# Side-chain swaps in a minibinder against a DUF3299 protein

The starting design was a 70-residue minibinder, modelled against a DUF3299 domain-containing protein from Alphaproteobacteria. Every structure and binding verdict here was computed, and none was measured.

Target: MVEQGRVWRSALLAAGVVWAACGLSPSVHAQGTARPKPSEQVWVAAAPPPGGVSWAVLESTREIQRQKDGVTLSRPAFSPKVKALAAKRIKVSGYVMPLQNSARQTHFVLLAYPPDCPYHLNPAPMQFIEVRTVAPVAVKSGAQSFEGQLVLGGQDESGIFYRLTASREL

Starting design: QNPYIGYNENLLENLGRPIRERFPQAAPLLDRMEELLAKAKAGDPEARERYMDELFDAYRAMVKIVLRNQ

The binder sat with helices 1 and 3 against the target. Its Y4, Y7, D53, F56, Y59 and R60 gathered around the target's 98–105 loop, while V63 and L67 met a hydrophobic patch including target M97, V109 and F128. Each candidate was compared with the parent sequence, the best design up to that point.

## Around the target's 98–105 loop

The first candidate combined Y4→F and G6→Q in helix 1. G6 had no stable contact, whereas Y4 lay against target P98, N101 and S102 and hydrogen-bonded to Q105 and the S102 backbone. Predicted affinity decreased sharply, and the binder could not be placed reliably. Phenylalanine lacks tyrosine's hydroxyl, a plausible cause, though G6→Q may have contributed.

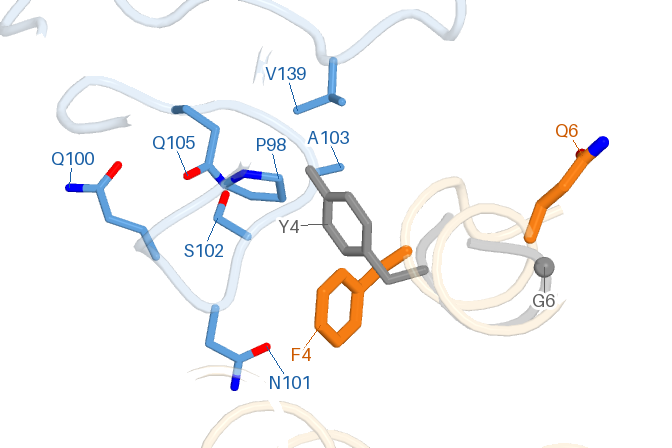
Y4→F and G6→Q near target P98, S102 and Q105, with old side chains gray, new ones orange and target residues blue. Each close-up shows one of several predicted models, with close polar atoms joined by dashes; a bond that most other predictions lack is treated as absent in the text.

In helix 3, E49→Y was paired with F56→N. E49 only grazed target N101, while F56 rested on L99, Q100 and N101. The result was a large predicted loss, with no dependable pose. A small polar asparagine probably could not cover the surface that the ring had.

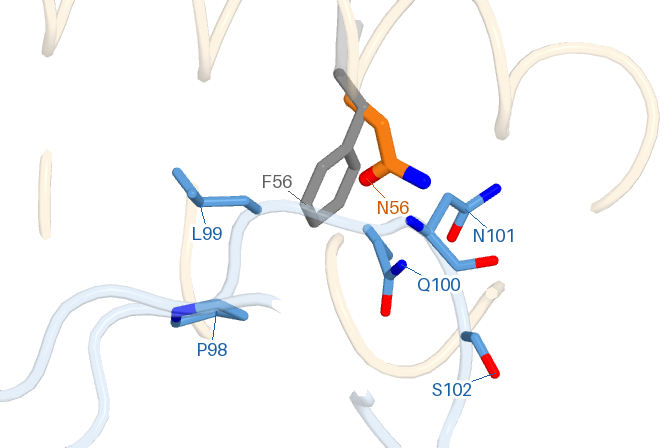
F56→N, overlaid on the parent's pose, beside target L99, Q100 and N101.

P3→D replaced a loop proline touching target A103, and F56→Y added a hydroxyl to the ring over target L99. This candidate was far inferior by the score. Y56 kept its neighbours, but D3 lost contact, the pose moved, and hydrogen bonds from N2 to target N101 and Y4 to target Q105 disappeared. Either swap could have unsettled the fit.

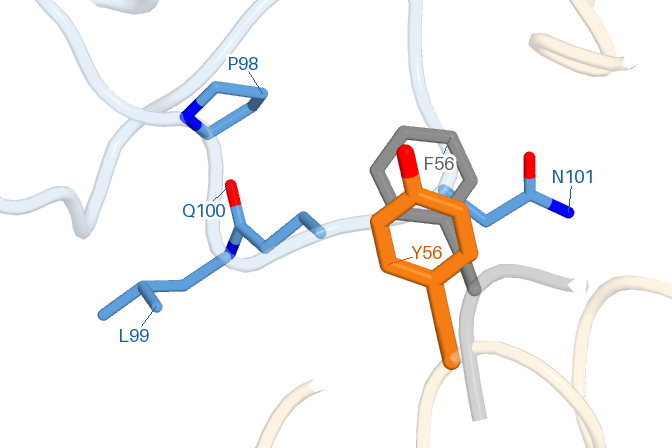
F56→Y beside target L99, Q100 and N101.

## The flanks and the binder's tail

N14→D changed a helix 1 residue touching target L24, and F23→W enlarged a loop residue resting on target N122. Together they were expected to hurt. In the shifted pose W23 still met N122, but D14 had no lasting partner. The lost contact or the bulkier ring might have been responsible.

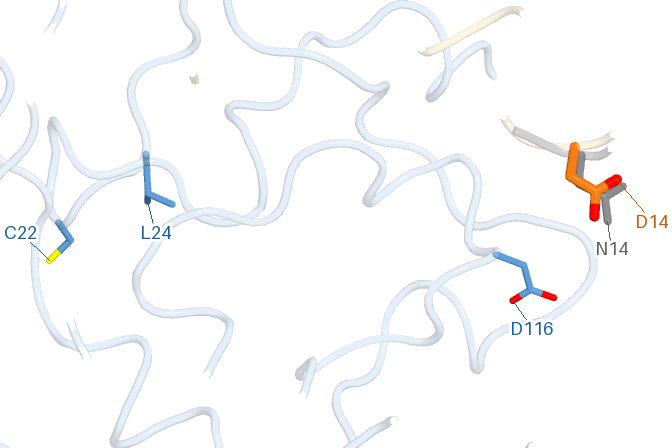
N14→D with target C22, L24 and D116.

Next came P3→V, at the contact with target A103, and Q70→N, at the unengaged C-terminus. Predicted affinity decreased. The binder moved, yet V3 still touched A103 and N70 reached target P125, so the contacts offered little explanation. Losing proline's rigidity may have mattered.

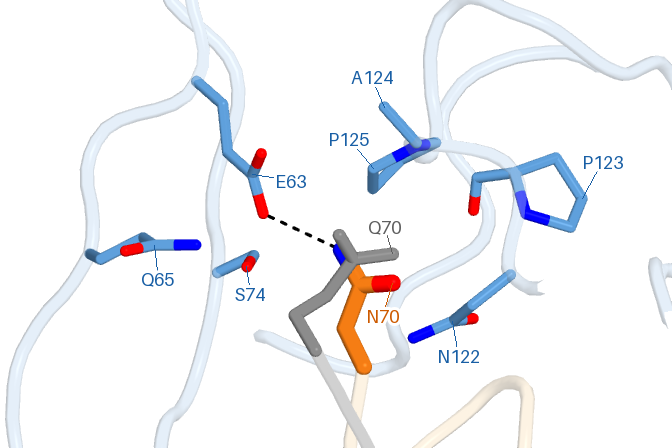
Q70→N near target P123, A124 and P125.

V63→H altered the helix 3 residue lying against target M97, while Q70→S shortened the free terminal side chain. The pair was expected to hurt badly, and no trustworthy pose emerged. Histidine, larger and more polar than valine, probably suited the hydrophobic patch poorly.

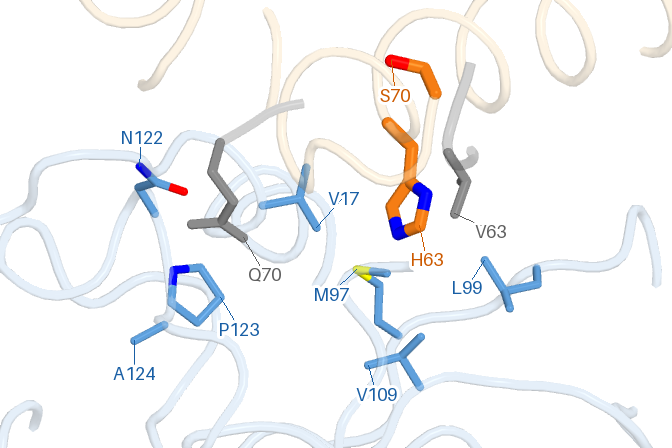
V63→H and Q70→S with target M97, V109 and P123.

Another candidate joined Y4→F, at the tyrosine bonded to target S102 and Q105, with D53→N, at a helix 3 residue hydrogen-bonded to target N101. It was far inferior by the score, and its placement was uncertain. Two candidates lacking the Y4 hydroxyl had now fared alike, strengthening the suspicion that it mattered.

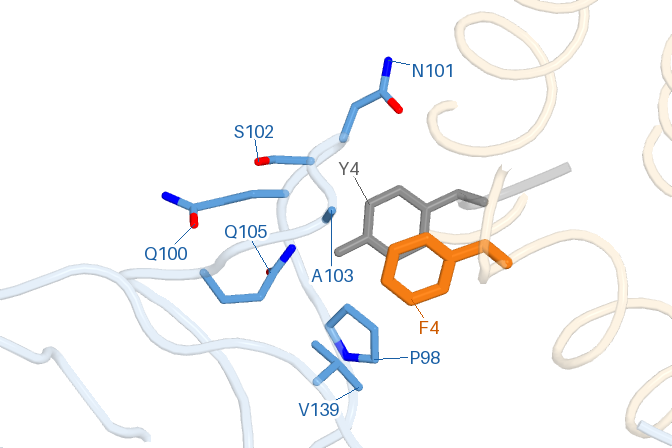
Y4→F near target N101, S102 and Q105.

At the tail, N69→Q lengthened a residue that brushed target N122, and Q70→N shortened its unengaged neighbour. Predicted affinity increased, and this became the parent sequence. In the new pose Q69 lay against target I160, while N70 hydrogen-bonded to the backbone of target E157 and, through its own backbone, to that of S158. Binder R22 and V66 also engaged target N122, and R68 formed a salt bridge with target E63. The tail seemed to have found an extra foothold. Since Q70→N had earlier accompanied a predicted loss, it could not be credited alone.

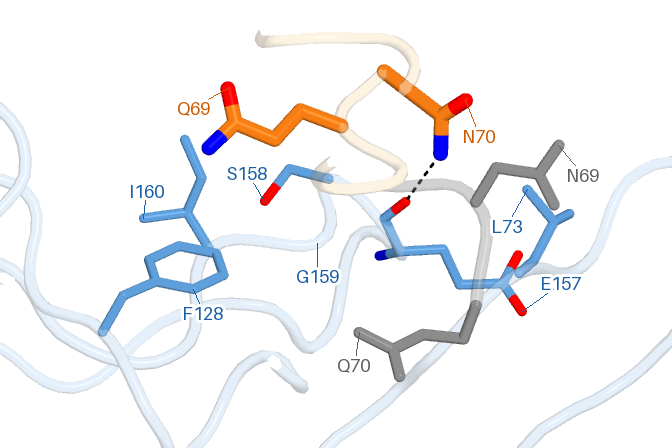
N69→Q and Q70→N, with the old binder overlaid on the new pose, beside target E157, S158 and I160.

## Along helices 1 and 3

N8→F and N14→D changed two helix 1 positions that had no stable target contact in the new parent. The outcome was a predicted gain, and both swaps were carried forward. Neither new residue engaged the target. As the pose shifted, R68 gained contact with target T72, and Y59 lost its contact with target L99 and its bond to the P98 backbone. The benefit was presumably indirect, as these contacts did not explain it.

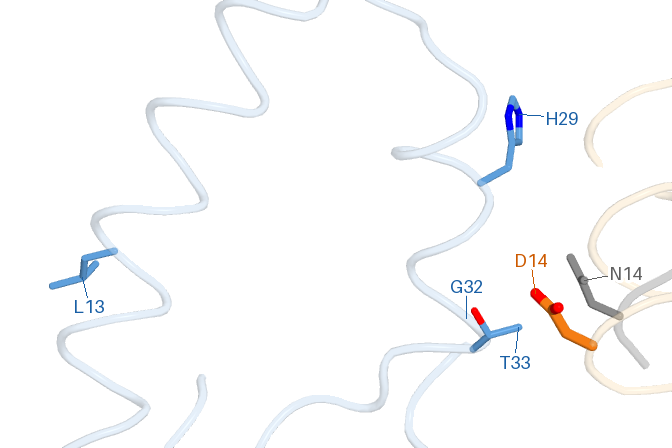
N14→D with target L13, H29, G32 and T33.

Y7→E replaced a ring resting on target P98, and L67→Y enlarged the leucine nestled against target V109, P123 and F128. The candidate was inferior by the score. E7 moved to target S25 and P26, Y67 traded V109 for M97 and N122, and P3 left target A103. Uncovering P98 or crowding the hydrophobic patch could each have been costly.

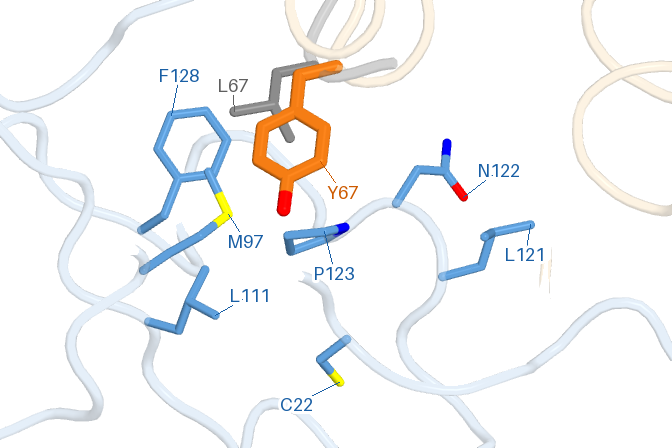
L67→Y among target M97, N122, P123 and F128.

Y4→V removed the tyrosine bonded to target S102 and Q105, while R22→F removed a hydrogen bond donor to target N122. A large predicted loss followed. V4 merely skimmed target N101 and S102, F22 found no partner, and R68 left target T72. Y59 regained its bond to the target P98 backbone, apparently too little to offset the missing polar contacts.

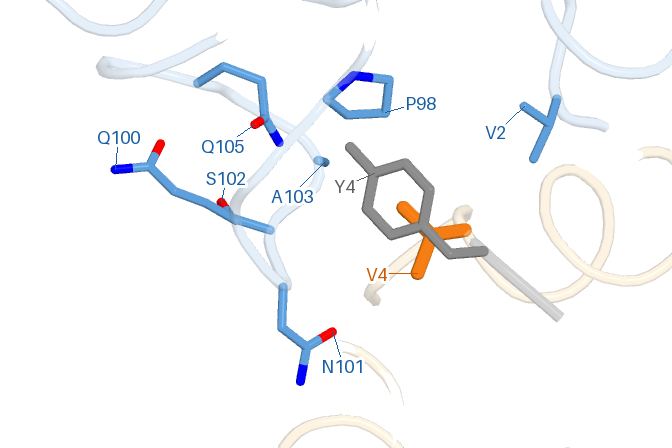
Y4→V near target N101, S102 and Q105.

Two aromatic swaps came together: Y7→W, over target P98, and Y59→F, which by then only brushed target M97 and P98. They were expected to hurt. In a shifted pose both new rings met M97, and W7 retained P98. Added hydrophobic contact did not ensure a better prediction, and the cause remained unclear.

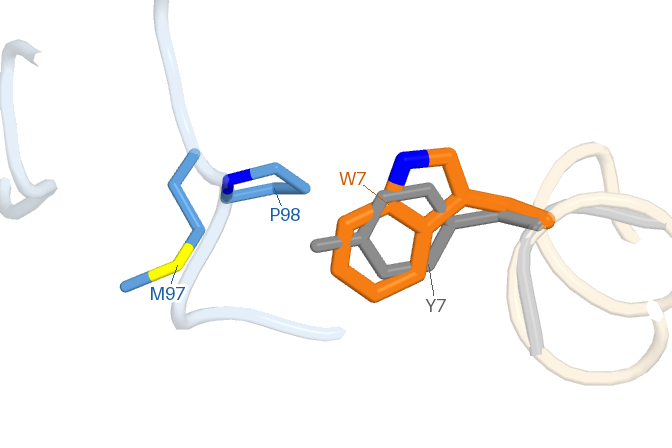
Y7→W, with the old binder overlaid on the new pose, beside target M97 and P98.

L15→Y enlarged a residue lightly touching target P115 and L121, and L67→R put a charge against target V109, P123 and F128. Predicted affinity decreased steeply. Y15 met target R9 and L121, but R67 kept only F128. The P3 contact, R22 hydrogen bond and R68 salt bridge were also lost. Like the tyrosine before it, arginine probably fitted this patch less well than compact, nonpolar leucine.

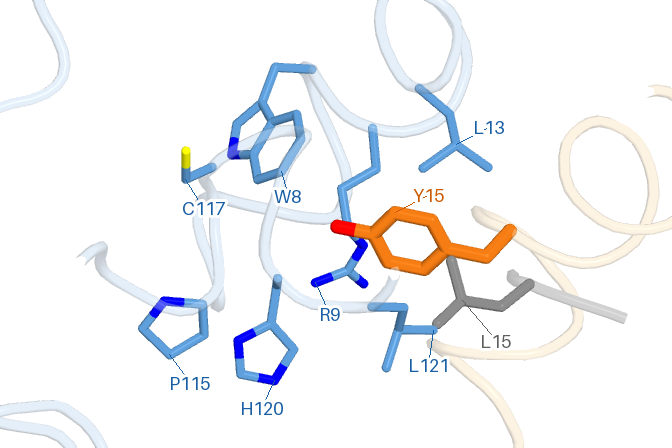
L15→Y near target R9, P115 and L121.

D14→N restored the original residue at a position without stable contact, and D53→N neutralised a hydrogen bond partner of target N101. Predicted affinity was essentially unchanged, and the parent was kept. Although the pose moved, N53 still bonded to N101, and N14 remained unengaged. Unless the effects cancelled, neither charge was important, which pointed toward N8→F in the earlier gain and Y4→F in the loss shared with D53→N.

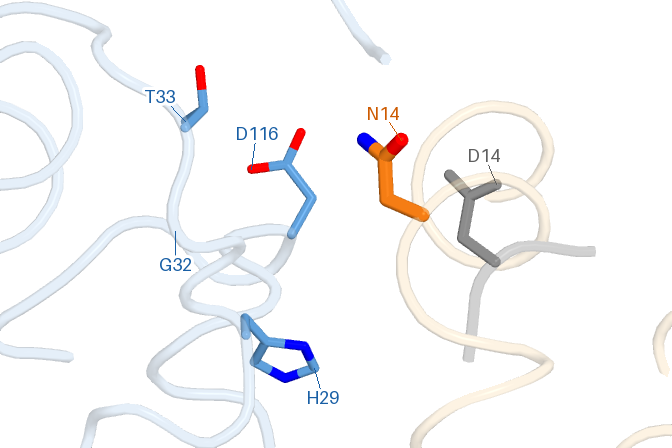
D14→N with target H29, G32, T33 and D116.

Y4→S and F23→S trimmed the rings that met target P98 and N122, respectively. The candidate was far inferior by the score and could not be docked with confidence. Serine has a hydroxyl, but probably could neither reach as far as Y4 nor replace either ring's surface.

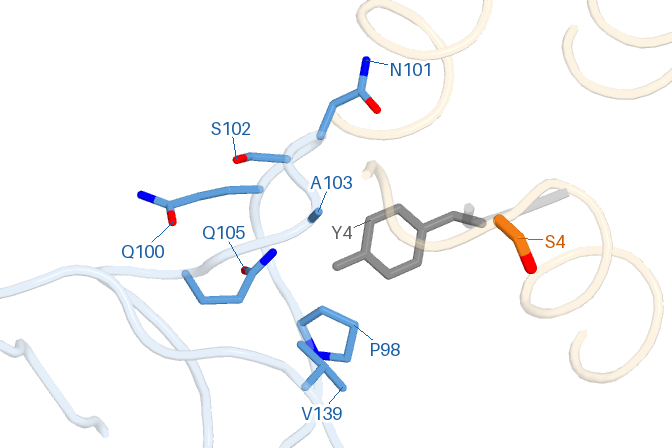
Y4→S, overlaid on the parent's pose, near target P98, S102 and Q105.

F56→Y altered the ring over target L99, Q100 and N101, while R60→Q shortened the arginine that lay along L99 and hydrogen-bonded to its backbone. The swaps brought a large predicted loss and no reliable pose. Glutamine may have lacked the reach, and tyrosine's hydroxyl may have been poorly accommodated.

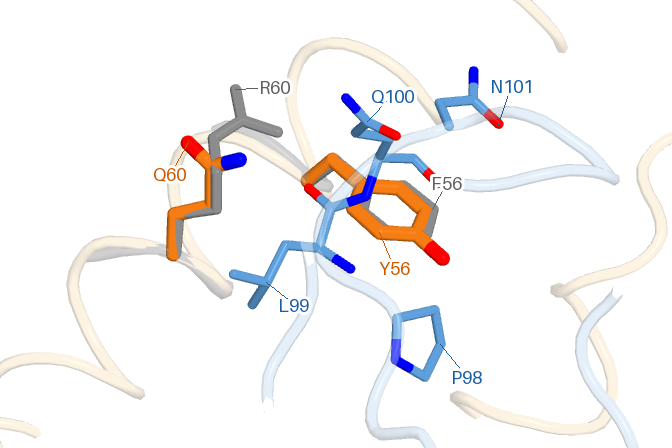
F56→Y and R60→Q, overlaid on the parent's pose, beside target L99, Q100 and N101.

## What the target wants from a binder

The best design carried N8→F, N14→D, N69→Q and Q70→N. It was far superior to the start by the score, with a confidently predicted interface.

Final design: QNPYIGYFENLLEDLGRPIRERFPQAAPLLDRMEELLAKAKAGDPEARERYMDELFDAYRAMVKIVLRQN

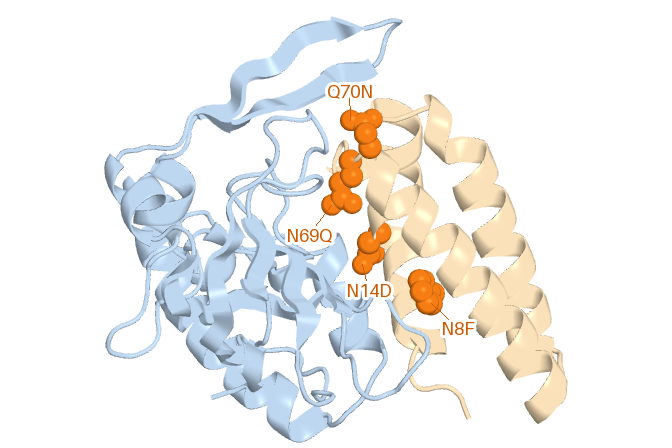
The final complex, with the target pale blue, the binder pale orange and side chains that differ from the start as orange spheres.

Because swaps came in pairs, preferences at single positions remain inferences. At the target's 98–105 loop, the predictions favor binder Y4, offering both a ring and a hydroxyl, along with F56 and the long, hydrogen-bonding R60. Every candidate that changed one of these showed a large predicted loss. P3 and Y7 appear worth keeping, while position 53 accepted either aspartate or asparagine as a partner for target N101.

Against target M97, V109, P123 and F128, the predictions favor compact aliphatic residues such as V63 and L67. Around the edge, they favor R22 and F23 at target N122, R68 at target E63, and the Q69–N70 tail along target residues 157–160. They argue against shrinking the central aromatics, putting bulky polar or charged groups into the hydrophobic patch, and assuming that a larger ring will improve the fit.